User: A methionine sits amid the hydrophobic helical face of this target, an Arc-like DNA binding domain-containing protein from Pseudomonas. How should a minibinder cover that face?

The target sequence is: MTTTLDTFVLRLPEDLHLKLKRAAQLNRRSLNSEIVARMARALTEMSTDKLDDGSKLALIRKVIVLENTIAQIKMSAGAD

The starting binder is: SGSSSMSELIAIIRAYMELNRRQIRSLEEYLRRLKESGSSEKLIRLVEKAIEQIKEIQKILEKILREAEAQ

Computed backbone of the complex, before any changes:
Amino acid sequence: MTTTLDTFVLRLPEDLHLKLKRAAQLNRRSLNSEIVARMARALTEMSTDKLDDGSKLALIRKVIVLENTIAQIKMSAGAD
Amino acid sequence: SGSSSMSELIAIIRAYMELNRRQIRSLEEYLRRLKESGSSEKLIRLVEKAIEQIKEIQKILEKILREAEAQ
Repeated sequence: MTTTLDTFVLRLPEDLHLKLKRAAQLNRRSLNSEIVARMARALTEMSTDKLDDGSKLALIRKVIVLENTIAQIKMSAGAD
Repeated sequence: SGSSSMSELIAIIRAYMELNRRQIRSLEEYLRRLKESGSSEKLIRLVEKAIEQIKEIQKILEKILREAEAQ
């Protein structure tokens, strides 16, 4: 029953995946939220001459807006 | 060194992009079911909006990856 999907699933090293999962548990948030938080922190701490600041800010803002949209979907679907 | 820190960032961005691809697929399937069941227009529009928002995020992530890998 194994499919090609198993071959294309997350290509993270297993030790990184476990570290993220454990950190998410310690921080009491989803794996997605932990990945987003780590990405935002890393982008903020990097030298500005390596990456465009506008792109960093736009990304963080859009992720927050998306999280709000997802929350609205959950509330709308659960209100029924 | 910068190699270790940048490598971790690239891996995290790629992980997030992969999770986003899966989420798009899940939301597209959910959207199909909502339309078939005659769910509210508001819920349908919210799901369509989420899909579009994730696609915009993917475009920015692709740009950041190109910049990071060019270092």

Reply: That methionine is target Met39, which meets Ile12, Ile13 and Tyr16 on the binder's first helix. The binder's second helix runs along the target from Leu51 to Ile73. Every structure and effect here comes from a structural model, so each is plausible but unverified. Each variant is compared with the template, the best design so far, and edits always refer to the binder.

User: Take L9R with K49R. Leu9, in the first helix, rests on target Leu43 and Met46; Lys49, in the second, on target Thr69.

Reply: Predicted binding is about the same, so the template stays. Arg9 leaves target Leu43 but touches Ala42 and Met46 and forms a salt bridge with Glu45, perhaps an even trade. Arg49 only grazes target Thr69.

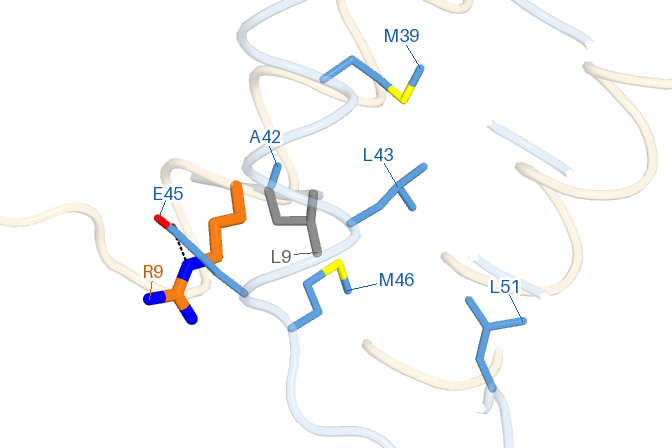
L9R near target Leu43, Glu45 and Met46, with the old side chain gray, the new one orange and target residues blue. In every panel, a dashed line is a polar contact in that particular model; the discussion ignores those that don't recur across predictions.

User: What about Q23I, L43K and K63H? Gln23 brushes target Ile70. In the second helix, Leu43 lies against target Ile73 and Lys63 hydrogen-bonds to target Ser55.

Reply: The set is expected to hurt and is dropped. Ile23 still makes little contact, Lys43 shifts to target Ser76, and His63 finds no steady partner. Losing either the hydrophobic contact or the hydrogen bond could be responsible.

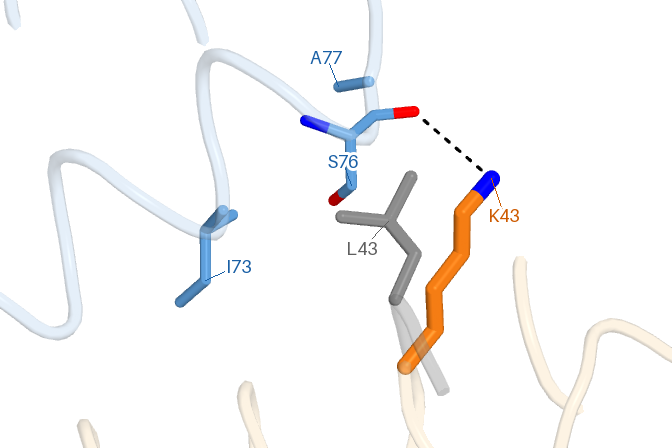
L43K with target Ile73, Ser76 and Ala77.

User: And I12L alone? Ile12 sits on target Met39.

Reply: This edit is predicted to boost binding and enters the template. Leu12 keeps target Met39 and adds Leu20, Ile35 and Arg38. Leucine is the same size as isoleucine but branches farther from the backbone, which probably suits this mostly hydrophobic pocket.

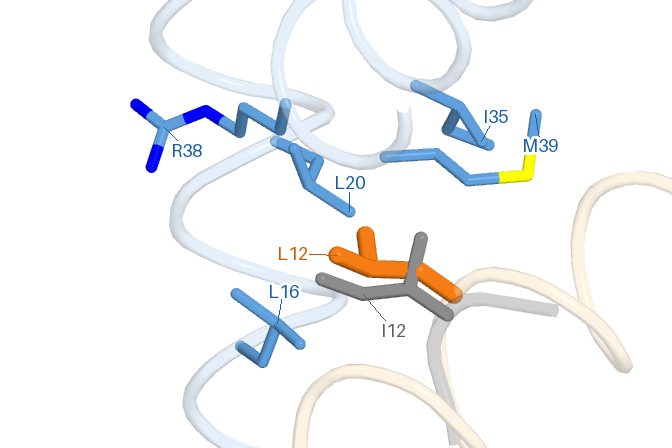
I12L among target Leu20, Ile35, Arg38 and Met39.

User: How does I60V fare? Ile60, in the second helix, touches target Ser55, Ala58, Leu59 and Lys62.

Reply: Predicted binding hardly moves, and the template keeps isoleucine. The shorter valine retains every partner except target Ala58, so that contact appears dispensable.

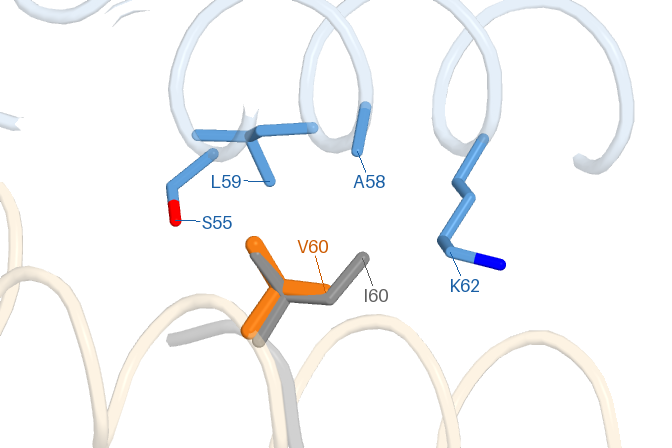
I60V with target Ser55, Ala58, Leu59 and Lys62.

User: Consider E8W, Q53N and I64M. Glu8 touches target Leu16. Along the second helix, Gln53 meets target Leu66 and hydrogen-bonds to Thr69, while Ile64 contacts target Ser55 and Leu59.

Reply: Predicted binding is weaker, so none is kept. Trp8 stays on target Leu16, and Met64 trades target Ser55 for Leu43 and Leu51. Asn53, one carbon shorter than glutamine, no longer reaches target Thr69, a possible cause among the three edits.

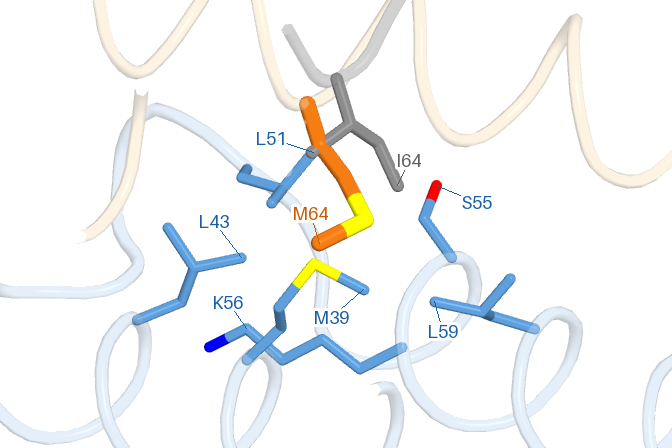
I64M near target Leu43, Leu51, Ser55 and Leu59.

User: What of L46V and E67H, both in the second helix? Leu46 covers target Gln72 and Ile73, and Glu67 hydrogen-bonds to the backbone of target Asp52.

Reply: They are predicted to diminish binding and are discarded. Val46 reaches only target Ile73, which binder Leu43 now leaves, and His67 has no lasting contact. Both ends of the helix seem to lose their hold.

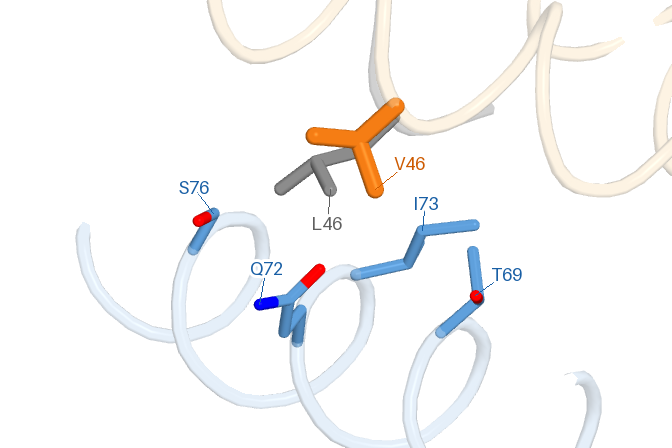
L46V beside target Gln72 and Ile73.

User: Suppose G2P joins K49R and I60V. Gly2, in the N-terminal loop, has no steady partner; Lys49 touches target Thr69, and Ile60 the patch around target Leu59.

Reply: No real change is predicted, and the template stands. Pro2 skims target Lys50, Arg49 stays on target Thr69, and Val60 again gives up only target Ala58. The interface is probably too similar for this to matter.

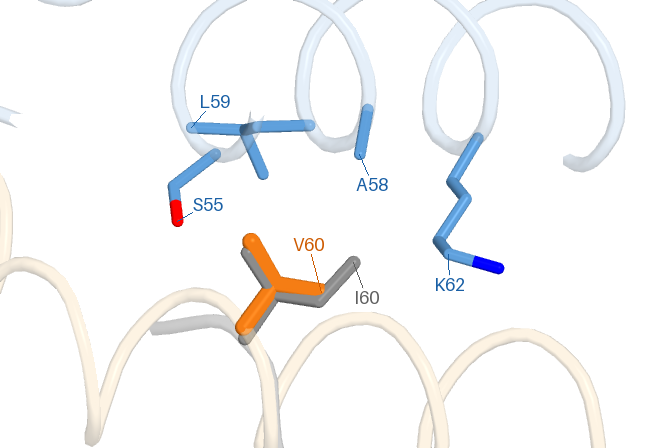
I60V near target Ala58, Leu59 and Lys62.

User: How about L19I and E67Q? Leu19, in the first helix, only brushes target Asn32 and Ile35 in this template. Glu67 has its bond to the target Asp52 backbone.

Reply: The pair is expected to help, and both are carried forward. Ile19 settles against target Leu10 and Asn32. Gln67 keeps the backbone bond and adds target Leu51. Closer packing may contribute, as may removing a negative charge beside an aspartate, but the two effects cannot be separated.

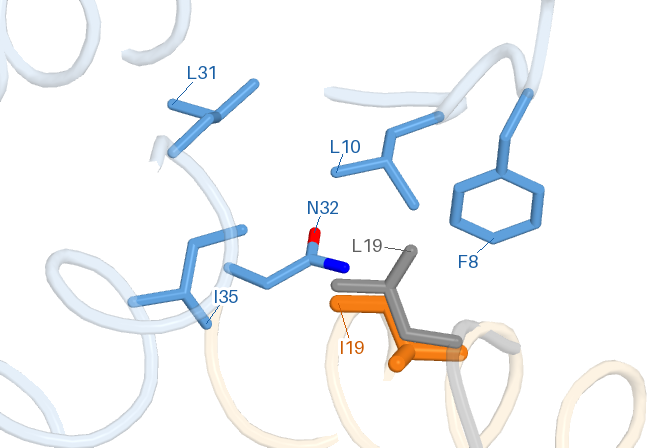
L19I with target Phe8, Leu10, Asn32 and Ile35.

User: What does R22H do? Arg22, in the first helix, leans on target Phe8.

Reply: It leaves predicted binding roughly level and is not adopted. His22 makes no steady contact, which suggests the arginine contributes little there.

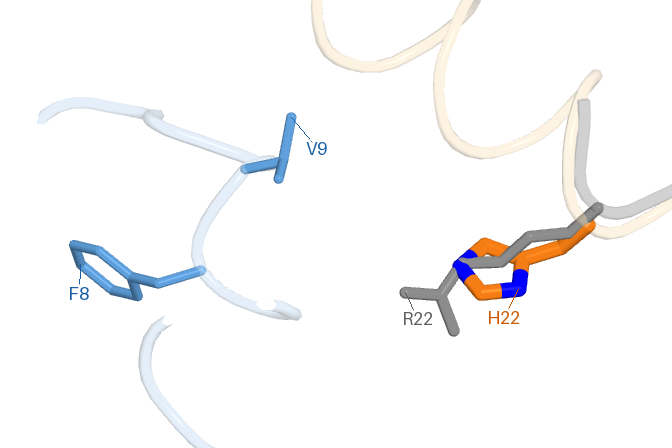
R22H near target Phe8 and Val9.

User: And R22H with S5A and E18Q, all in the first helix? Arg22 is on target Phe8, Ser5 grazes target Met46, and Glu18 skims the target loop from Phe8 to Arg11.

Reply: Predicted binding is stronger, and all three join the template. Gln18 lies against target Leu10 and Arg11 and hydrogen-bonds to the Arg11 backbone. His22 now touches target Leu5 and Phe8, while Ala5 remains peripheral. Since R22H alone is neutral, Gln18 is a likely contributor, perhaps positioning the loop for the histidine.

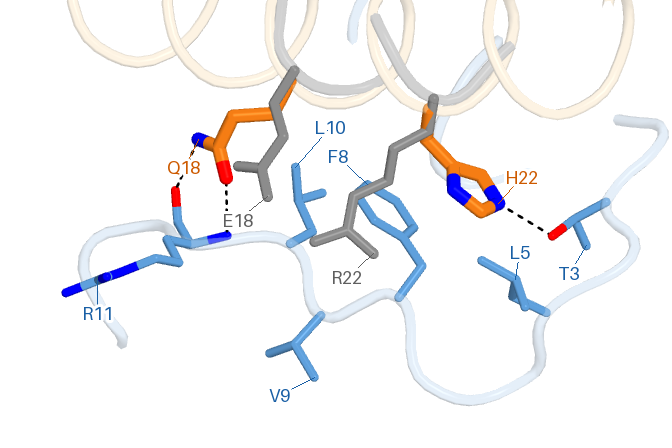
E18Q and R22H along target Leu5, Phe8, Leu10 and Arg11.

User: Take M6L, R33A and K49E. In the first helix, Met6 touches target Met46 and Leu51, and Arg33 has no steady partner. Lys49 rests on target Thr69.

Reply: The predicted effect is negligible, so the template is unchanged. Leu6 keeps only target Met46, and neither Ala33 nor Glu49 engages the target. The lost contacts appear to be minor.

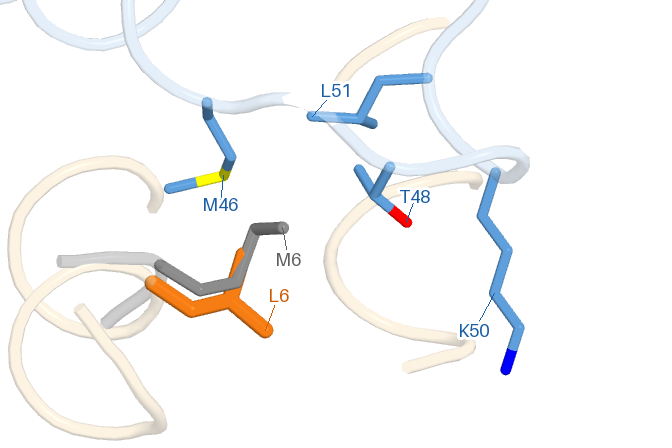
M6L near target Met46 and Leu51.

User: What about Q18E with Q67E? Gln18 bonds to the backbone of target Arg11, and Gln67 to that of target Asp52 while touching Leu51.

Reply: Restoring both glutamates is expected to hurt, so the glutamines stay. Glu18 loses its bond and barely reaches the loop; Glu67 keeps its bond but loses its packing. A neutral amide can both donate and accept hydrogen bonds, and may lie against these loops more easily than a carboxylate.

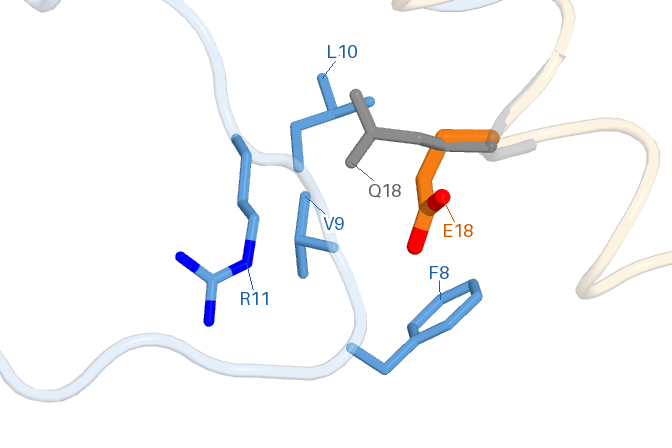
Q18E with target Phe8, Leu10 and Arg11.

User: Consider Q18Y, I57V and Q67M. The glutamines hold those same backbone bonds, and Ile57, in the second helix, contacts target Lys62, Val63 and Leu66.

Reply: This variant is predicted to diminish binding and is set aside. Tyr18 moves to target Phe8, Val57 falls short of target Leu66, and Met67 still touches target Leu51 and Asp52. Both backbone bonds vanish, which could explain the result, as could the smaller side chain at 57.

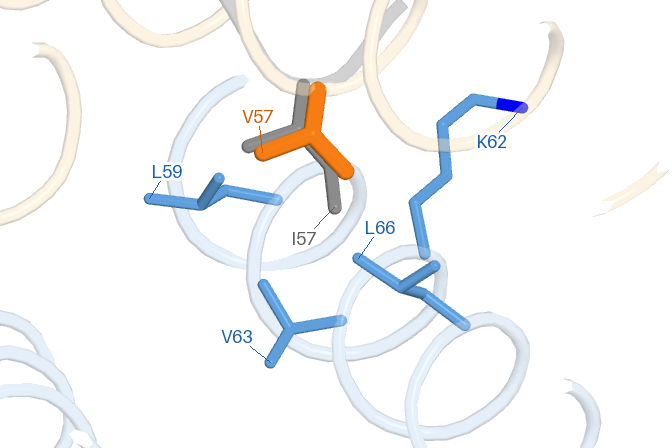
I57V with target Lys62, Val63 and Leu66.

User: And Q18E with H22R? Gln18 sits on target Leu10 and Arg11, and His22 on target Leu5 and Phe8.

Reply: Predicted binding comes out weaker, and the template holds. Glu18 has no steady contact, and Arg22 retains only target Phe8. With Ala5 still present, this suggests the earlier gain comes from the residues facing the loop.

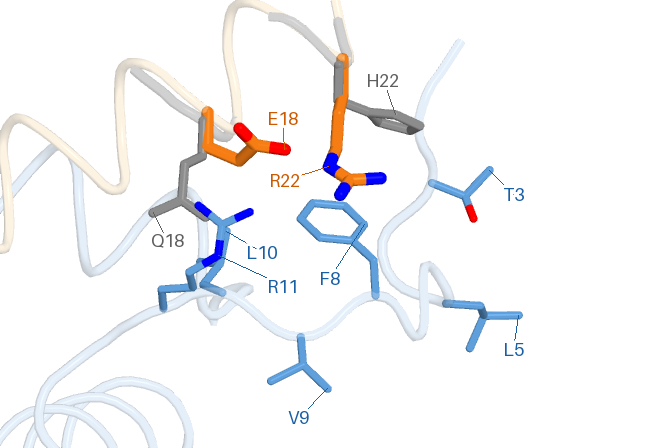
Q18E and H22R near target Leu5, Phe8, Leu10 and Arg11.

User: How do K49R and I60G fare? Lys49 touches target Thr69, and Ile60 spans target Ser55, Ala58, Leu59 and Lys62.

Reply: Binding is predicted to stay much the same, and neither is kept. Arg49 remains on target Thr69, but Gly60 loses all steady contact, and binder Glu56 loses its salt bridge to target Lys62. Binder Ala11 and Ile64 pick up target Pro13 and Leu43, respectively, yet the contacts do not really explain such tolerance.

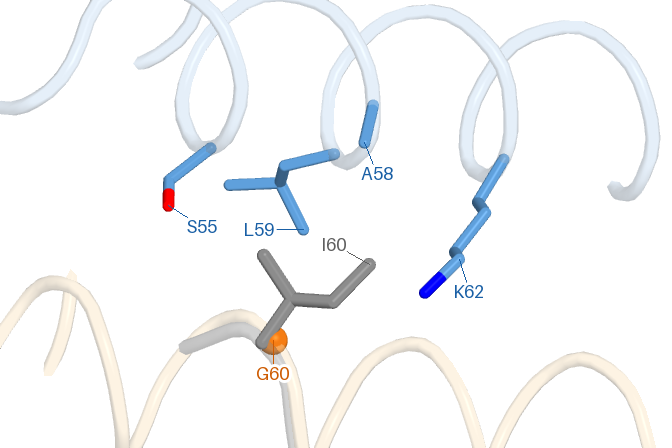
I60G with target Ser55, Ala58, Leu59 and Lys62.

User: Take L46K, Q53W and L61F, all in the second helix. Leu46 covers target Gln72 and Ile73, Gln53 meets target Leu66 and Thr69, and Leu61 touches target Leu59.

Reply: Together they are expected to hurt, so they are dropped. Lys46 hydrogen-bonds to target Gln72, Trp53 bonds to the target Lys62 backbone, and Phe61 adds target Met39 and Val63. However, the bond to target Thr69 goes, and binder Leu43 leaves target Ile73. The bulky rings may unseat the helix.

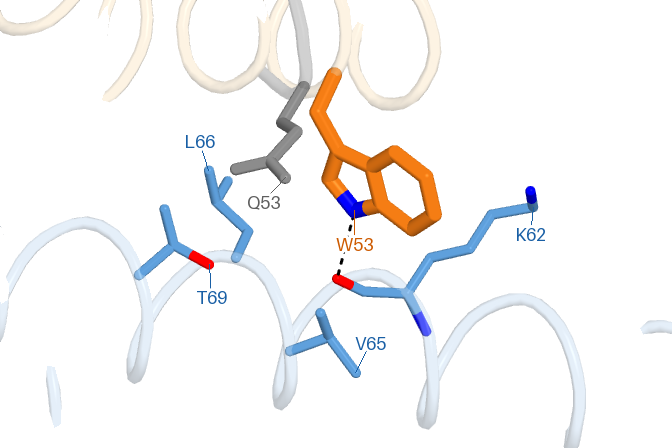
Q53W near target Lys62, Val65, Leu66 and Thr69.

User: What about L61F with E56Q and A68L? On that helix, Leu61 rests on target Leu59, Glu56 pairs with target Lys62, and Ala68 brushes target Lys50 and Leu51.

Reply: Weaker binding is predicted, leaving the template in place. Gln56 cannot form the salt bridge, and Leu68 finds no partner. Phe61 again reaches target Met39 and Val63, while binder Met6 and Leu43 again lose target Leu51 and Ile73, respectively. The repetition hints that the ring shifts the binder, though L61F never appears alone.

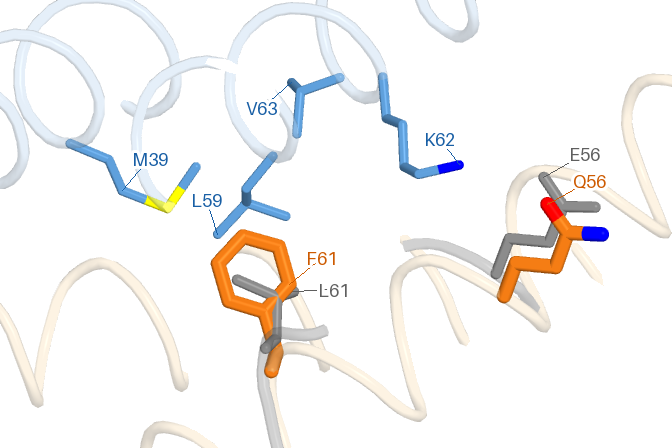
L61F and E56Q with target Met39, Leu59, Lys62 and Val63.

User: And A70G? Ala70, in the C-terminal loop, grazes target Lys50.

Reply: It makes little predicted difference and is not retained. Gly70 is just as loosely engaged, so this position probably lies outside the working interface.

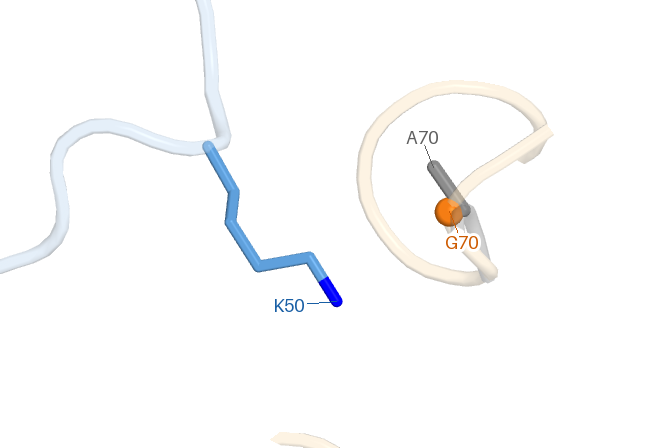
A70G near target Lys50.

User: What happens with Q53F and I60E? Gln53 hydrogen-bonds to target Thr69 and touches Leu66, while Ile60 covers the patch around target Leu59.

Reply: The pair is predicted to diminish binding and is not kept. Glu60 stays on target Leu59 and forms a salt bridge with Lys62. Phe53 lies on target Val65 and Leu66 but leaves Thr69. Because position 60 tolerates even glycine, the lost hydrogen bond is the likelier cause, though the new charge could matter.

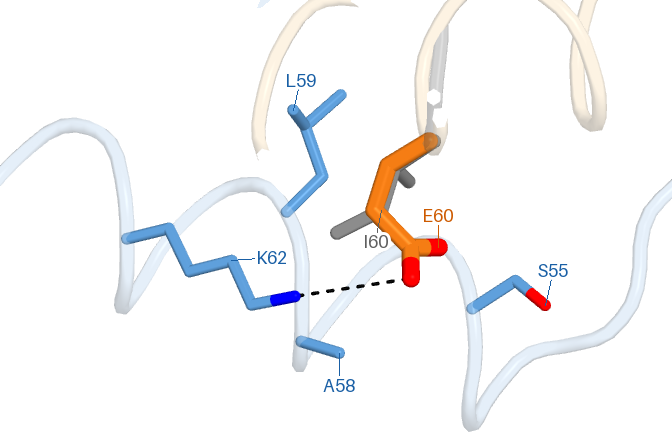
I60E with target Leu59 and Lys62.

User: Which design comes out best overall?

Reply: The template carrying S5A, I12L, E18Q, L19I, R22H and E67Q. Its predicted binding is far stronger than the starting binder's, and its interface is modelled with confidence.

Its sequence is: SGSSAMSELIALIRAYMQINRHQIRSLEEYLRRLKESGSSEKLIRLVEKAIEQIKEIQKILEKILRQAEAQ

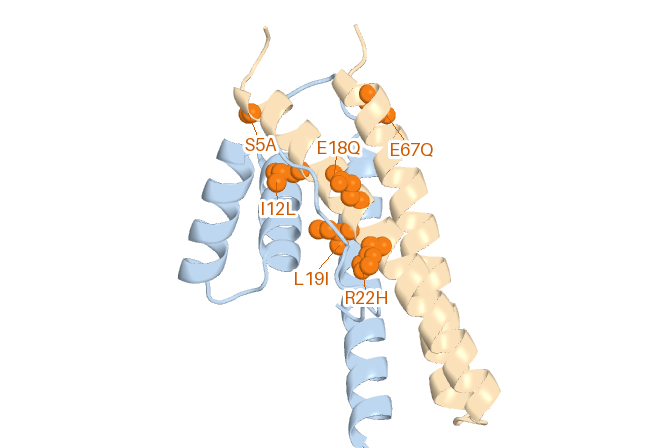
The final complex, with the target pale blue, the binder pale orange and side chains that differ from the start as orange spheres.

User: So what does this target want from a binder?

Reply: The predictions favor a hydrophobic center with neutral hydrogen-bonding residues around it. The clearest preference is leucine at binder position 12, among target Leu20, Ile35 and Met39. Binder Ile13 and Tyr16 also cover that methionine but are never varied.

On evidence from combined edits, the predictions favor binder Gln18, Ile19 and His22 against the target's N-terminal loop, Gln53 at target Thr69, and Gln67 at the target Asp52 backbone. They also favor full-sized aliphatic side chains on the second helix: Leu43 and Leu46 on target Ile73, and Ile57 on target Leu66. Binder positions 6, 9, 49 and 70 look tolerant, as does shrinking 60.

They disfavor variants that put glutamate at 18 or 67, replace Gln53, put phenylalanine at 61, or uncover target Ile73, even when new contacts form elsewhere.